The target is an SH3 domain-containing protein.

Target sequence: MSRTSILRLLILTGLGISVFSNQARADIYDATVICTVRGLQQGQLALRPQPNGRPFAGLNNGNVVQAFAGTLDENNLVWDEVKVIKGPNSQVTGRVGYVNSKYLSCKWYDEQGNLIKEDP

Starting minibinder: QRDRGEPYLSREEAKMAAAVLNGEIPDEVSTAEPLRELYERARRAGLLSESQAETFARIIEEVARRE

Structure prediction before any mutation:
Amino acid sequence: MSRTSILRLLILTGLGISVFSNQARADIYDATVICTVRGLQQGQLALRPQPNGRPFAGLNNGNVVQAFAGTLDENNLVWDEVKVIKGPNSQVTGRVGYVNSKYLSCKWYDEQGNLIKEDP
Amino acid sequence: QRDRGEPYLSREEAKMAAAVLNGEIPDEVSTAEPLRELYERARRAGLLSESQAETFARIIEEVARRE
């Protein structure tokens, strides 16, 4: 799994025992994942309504997205569902869709905004 | 928050599943148990076609035989 929690962030406010009763496992699953598009040699990274769907927009190196989950298509390609945080223009920013995971370099932040993981 | 784990895998889980299906299992995966756990999560999330599920299960059996 990645029920693999490489980092357990325990928020001990006050007495510290309440973690069990209101436990947020501060793991990859609960993190906010912010990714930068990079590694495009030509053209744009297609933004699609579904894995392998027809592109409705494109992203450039340096554009920023929030990633929510990964998925696998029938050809063993990995797709990330993303929301565009900083796109090439205002018509693309804010849109949601799928992109090829190969072109995202991501950072994971906990609920307090601390960086807890990043891609190499 | 989305239904992580139910309809989708984490980014890392999806990458590992793709690696397994392509026969590119990292050397640090020396036993079948982590692969079975990943398989079950991917099946529960509905992310494997029947062909992919058959391939994944076959690879798990092969790893188990080599332990």

Every structure and binding verdict here comes from prediction, and none has been measured.

Is swapping the binder's serine for threonine, S10T, a predicted upgrade or downgrade? An upgrade. Loop residue S10 rests against target Y29, while T10 also reaches target I28, plausibly through its extra methyl group. The pose shifts, and binder E13 loses its packing against Y29. This variant becomes the incumbent, the design that later steps build on.

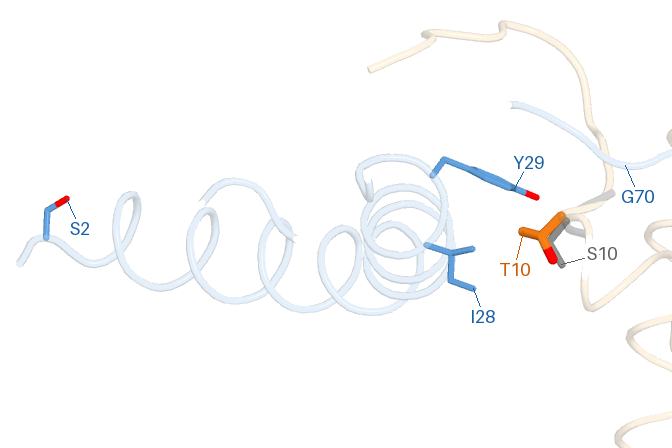
S10T beside target I28 and Y29, with the old side chain gray, the new one orange and target residues blue. In every panel, a dashed line is a polar contact in that particular model; some don't hold up in repeat predictions, and the text doesn't count them.

What is the verdict on L21F: tighter, looser or the same? Far looser, by prediction. L21, in the binder's first helix, leans on target N76. With phenylalanine there, the binder cannot be placed reliably, perhaps because the rigid ring does not fit.

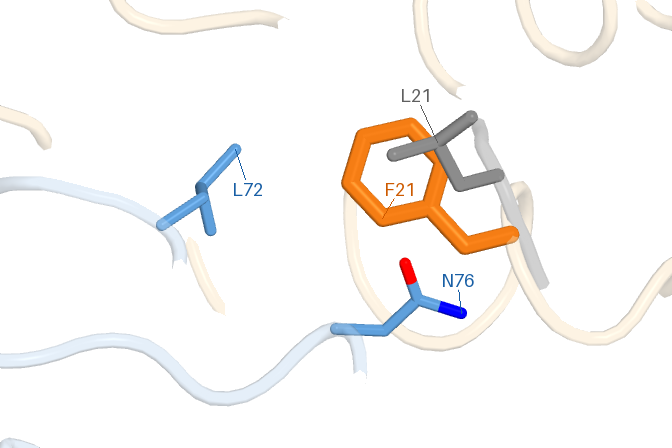
L21F near target L72 and N76.

If the binder carried R4P+L47S+S51E, would binding get stronger? Yes, it is predicted to. In a binder loop, L47's packing against target T71 gives way to a hydrogen bond from S47, a natural partner for threonine's hydroxyl, and the pose shifts. Binder positions 4 and 51 make no lasting contact before or after, but no swap can be credited alone. All three join the incumbent.

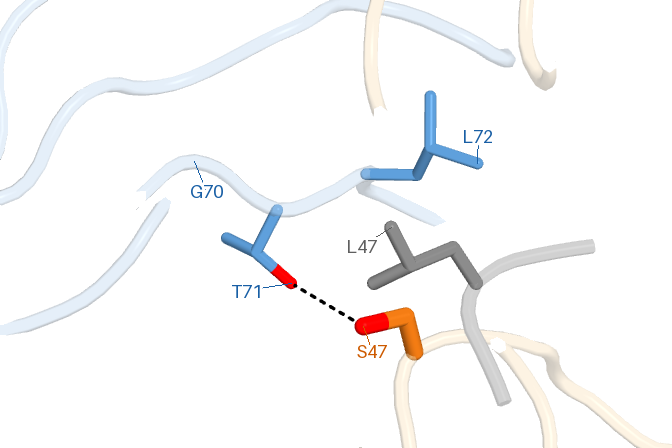
L47S beside target G70, T71 and L72.

Does N22H+P34F+L38K help or harm? It harms predicted binding badly. In the incumbent, N22 hydrogen-bonds to target N76, while P34 grazes target L15 and L38 nestles against it. The variant has no dependable pose. A disturbed hydrogen bond or a charge beside oily leucine could each contribute.

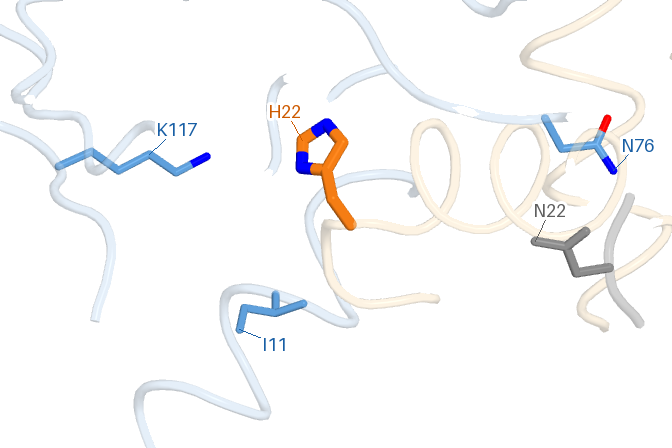
N22H overlaid on the earlier pose, near target I11, N76 and K117.

Is R2M an upgrade or a downgrade? A predicted downgrade. The incumbent's R2, in the opening loop, touches target A69 and forms a salt bridge with target E81. Uncharged methionine cannot keep that bridge, and lies against target F68 in a shifted pose.

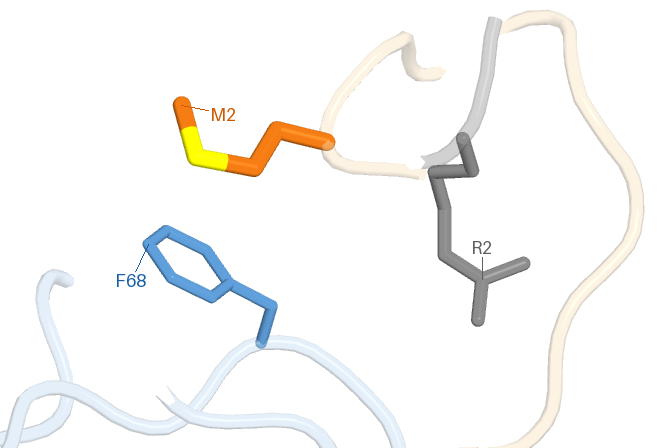
R2M near target F68, with the old binder overlaid on the new pose.

Does R2W make binding tighter, looser or the same? Looser, as modelled. The pose moves, and tryptophan spreads over target F68, A69 and E81, hydrogen-bonding to the last. Since both neutral replacements fall short, arginine's charge pairing seems more valuable here than added surface.

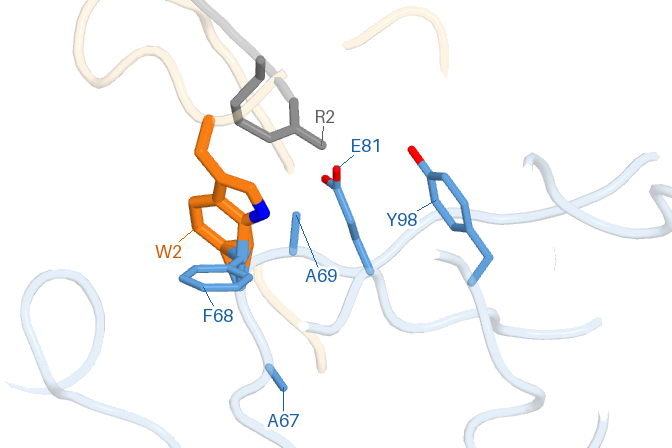
R2W beside target F68, A69 and E81.

Would E12L strengthen binding? Yes, the prediction is stronger. E12, in the first helix, touches target W108 but sits near the like charge of target D119. Leucine lies against target W108 and K117, and probably relieves that repulsion. As the pose adjusts, binder R11 gains contact with W108, and packing against target Y29 passes from binder Y8 to E13. The incumbent takes on E12L.

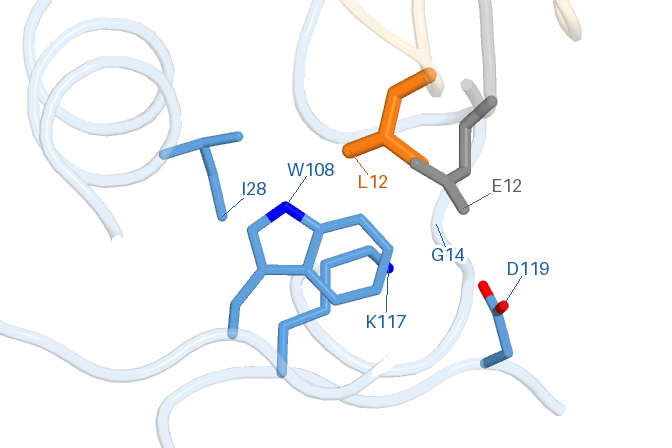
E12L among target W108, K117 and D119.

Does P34W help or harm? It harms computed binding. P34, in the second helix, sits against target V19, whereas tryptophan meets target R8. Binder L12 also loses touch with target W108, suggesting that the bulky ring disturbs the fit beyond its own neighborhood.

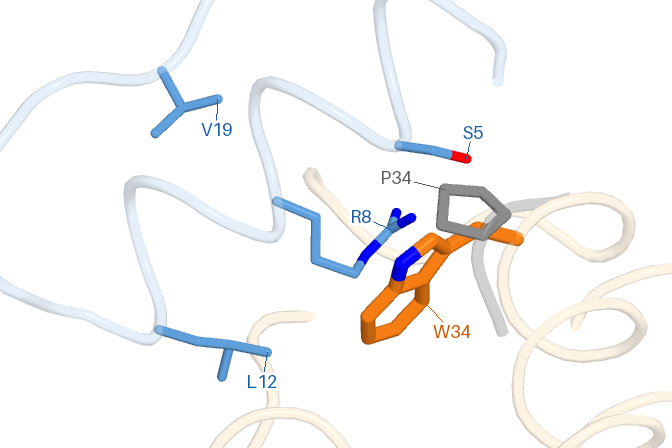
P34W with target R8 and V19.

Is A18T+P34W+S47Q an upgrade or a downgrade? A steep predicted downgrade. Beforehand, binder A18 skims target L72, N76 and V78, P34 meets target V19, and S47 hydrogen-bonds to target T71. Afterward, no trustworthy arrangement emerges. Every swap adds bulk, so crowding is plausible, but the blame cannot be divided.

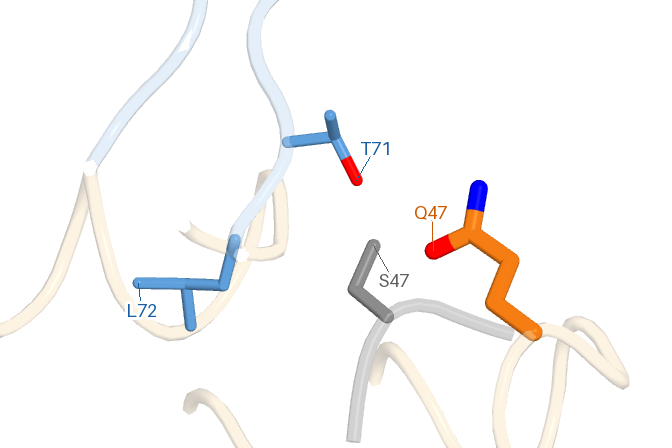
S47Q overlaid on the earlier pose, beside target T71 and L72.

Tighter, looser or the same with R2Y+R11E+A14V? Much looser in the prediction, which fails to settle on a complex. The incumbent's R2 pairs with target E81, its R11 with target D80 and D119, and its A14 fits against target G70 and T71. Removing both arginines and putting an acid among acids probably costs a lot, and valine may crowd its site too.

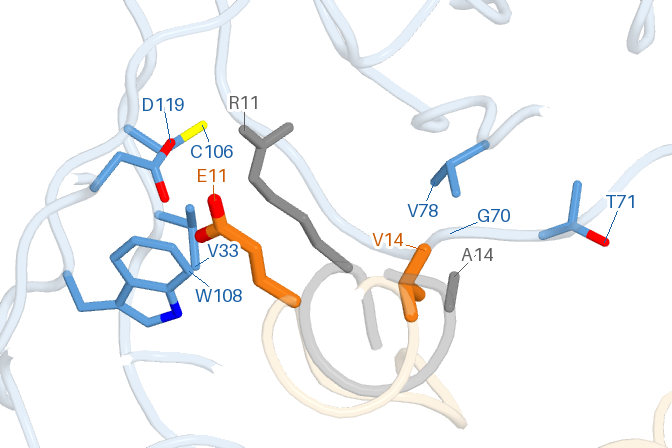
R11E+A14V overlaid on the earlier pose, near target G70, T71, W108 and D119.

If the binder carried R11A, would it hold more strongly? No, binding is expected to weaken. Besides its salt bridges, R11 in the first helix lies against target D80, C106 and W108, and hydrogen-bonds to target S101 and the backbone of L104. Alanine only brushes target A69, G70 and D80, and binder E13 loses its hydrogen bond to target Y29. Binder K15 picks up a salt bridge with target D119, which may cushion the loss.

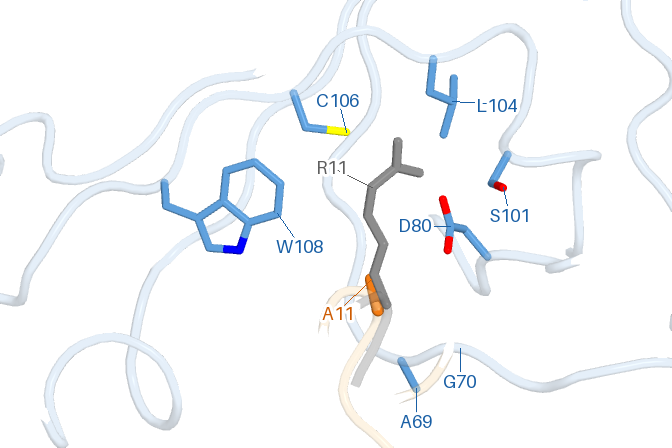
R11A among target D80, S101, L104, C106 and W108.

Put plainly, does E13Q help or harm? It harms modelled binding. E13, in the first helix, both hydrogen-bonds to target Y29 and presses against it, while glutamine keeps only the bond. In the shifted pose, binder Y8 gains target Y29 and binder T10 gains target I28, but binder L12 loses target W108. Charged glutamate may be the better partner for tyrosine's hydroxyl.

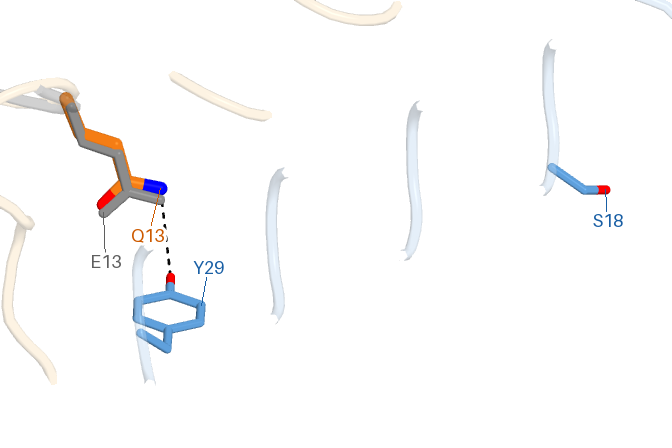
E13Q near target S18 and Y29.

Is A18L an upgrade or a downgrade? A large downgrade, as computed. Leucine turns alanine's light touch on target L72, N76 and V78 into full contact. Along the same helix, however, binder L12, A14 and L21 lose target W108, T71 and N76, respectively. The larger side chain seems to act as a wedge.

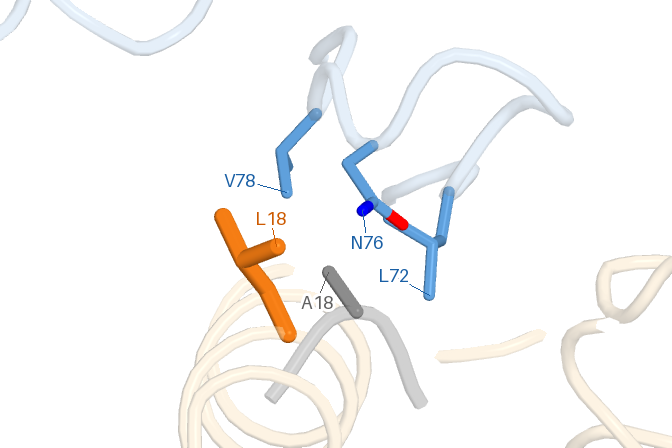
A18L facing target L72, N76 and V78.

What is the call on Q1V+K15L+S47Q: tighter, looser or the same? Far looser, by prediction. In the incumbent, Q1 hardly reaches target V96, K15 lies along target V78, and S47 hydrogen-bonds to target T71. The variant's placement is too uncertain to show which change matters.

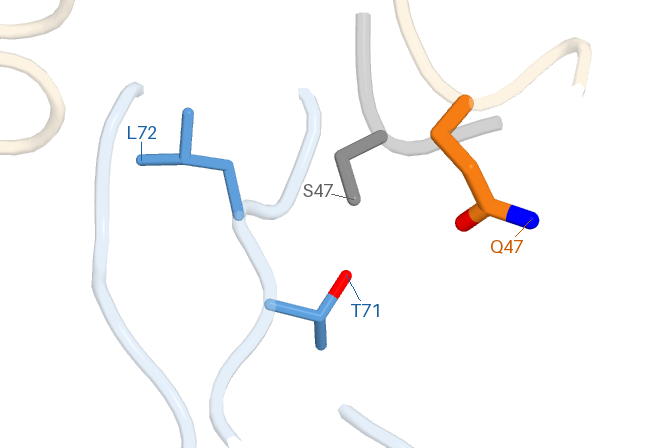
S47Q superimposed on the earlier pose, with target T71 and L72.

Would Y8M+R11W+K15M make binding stronger? No, it is predicted to weaken sharply, leaving no convincing pose. The swaps replace binder Y8 against target A69, binder K15 against target V78, and R11 with its polar network. Tryptophan cannot form arginine's salt bridges, though the other swaps may share the blame.

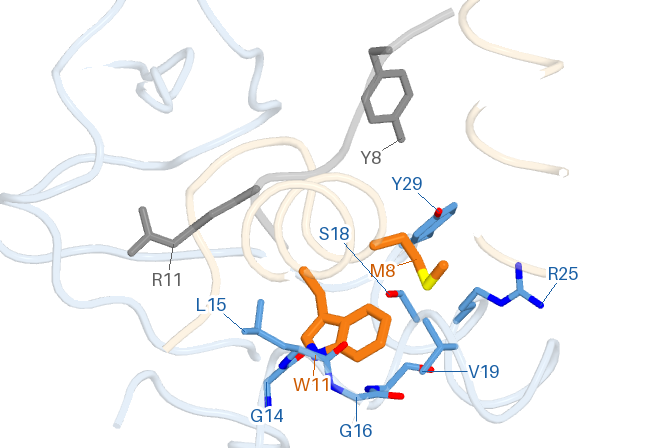
Y8M+R11W overlaid on the earlier pose, with target L15, V19, R25 and Y29.

Does A17M help or harm? It greatly harms predicted binding. A17, in the first helix, just grazes target L72. Methionine makes firmer contact there, but binder S47 loses its hydrogen bond to target T71, and binder Q52 parts from target E74. Added bulk again appears to displace other contacts.

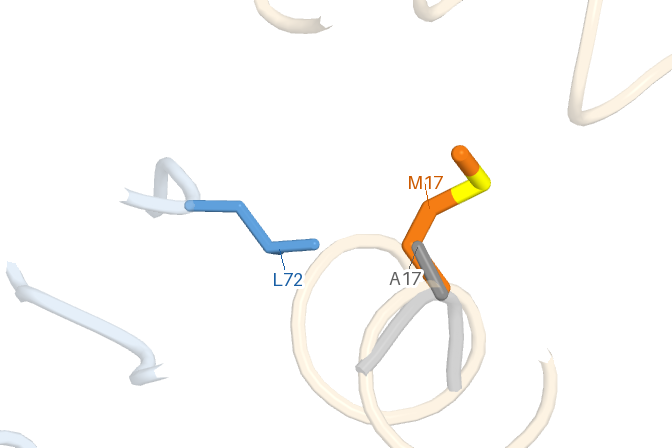
A17M beside target L72.

Is E13L an upgrade or a downgrade? A severe predicted downgrade, with no reliable docking position. Leucine cannot reproduce glutamate's hydrogen bond to target Y29. Glutamine keeps that bond and costs less, which suggests this position needs a polar tip.

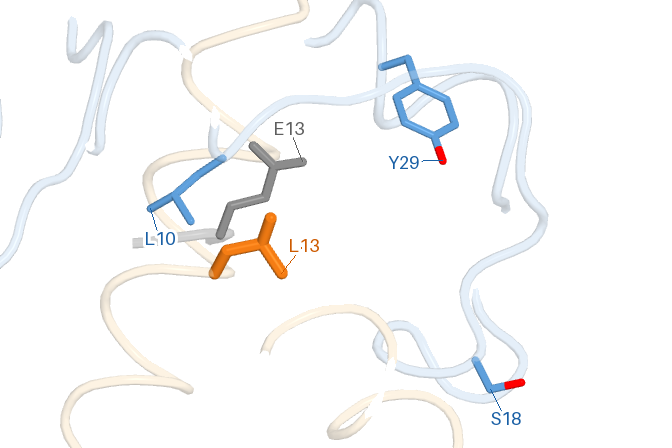
E13L near target L10, S18 and Y29.

The best design of the series carries R4P+S10T+E12L+L47S+S51E. Its complex is modelled with confidence, and its predicted binding is far better than the starting design's.

Final sequence: QRDPGEPYLTRLEAKMAAAVLNGEIPDEVSTAEPLRELYERARRAGSLSEEQAETFARIIEEVARRE

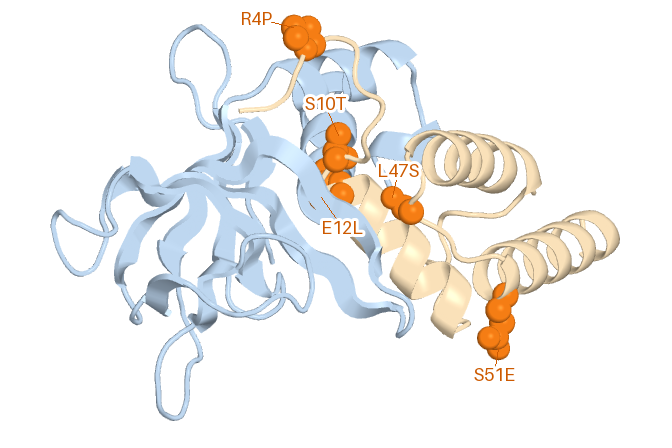
The final complex, with the target pale blue, the binder pale orange and side chains that differ from the start as orange spheres.

The predictions favor a binder that meets this target's acids with positive charge: R2 for target E81, and R11 for target D80 and D119. On and just before the first helix, they prefer threonine at 10 and glutamate at 13 beside target Y29, and leucine over an acid at 12 against target W108. Serine at 47 suits target T71, though its benefit is seen only alongside other swaps. The modelled interface also includes a backbone hydrogen bond from binder L9 to target G70, and hydrogen bonds from binder N22 and Q52 to target N76, none tested in isolation.

They disfavor removing either arginine, making binder position 13 oily, or enlarging binder A17, A18, L21 or P34. At 17 and 18 especially, small alanine is preferred, since the larger side chains tried gain local contact while the binder loses contacts elsewhere.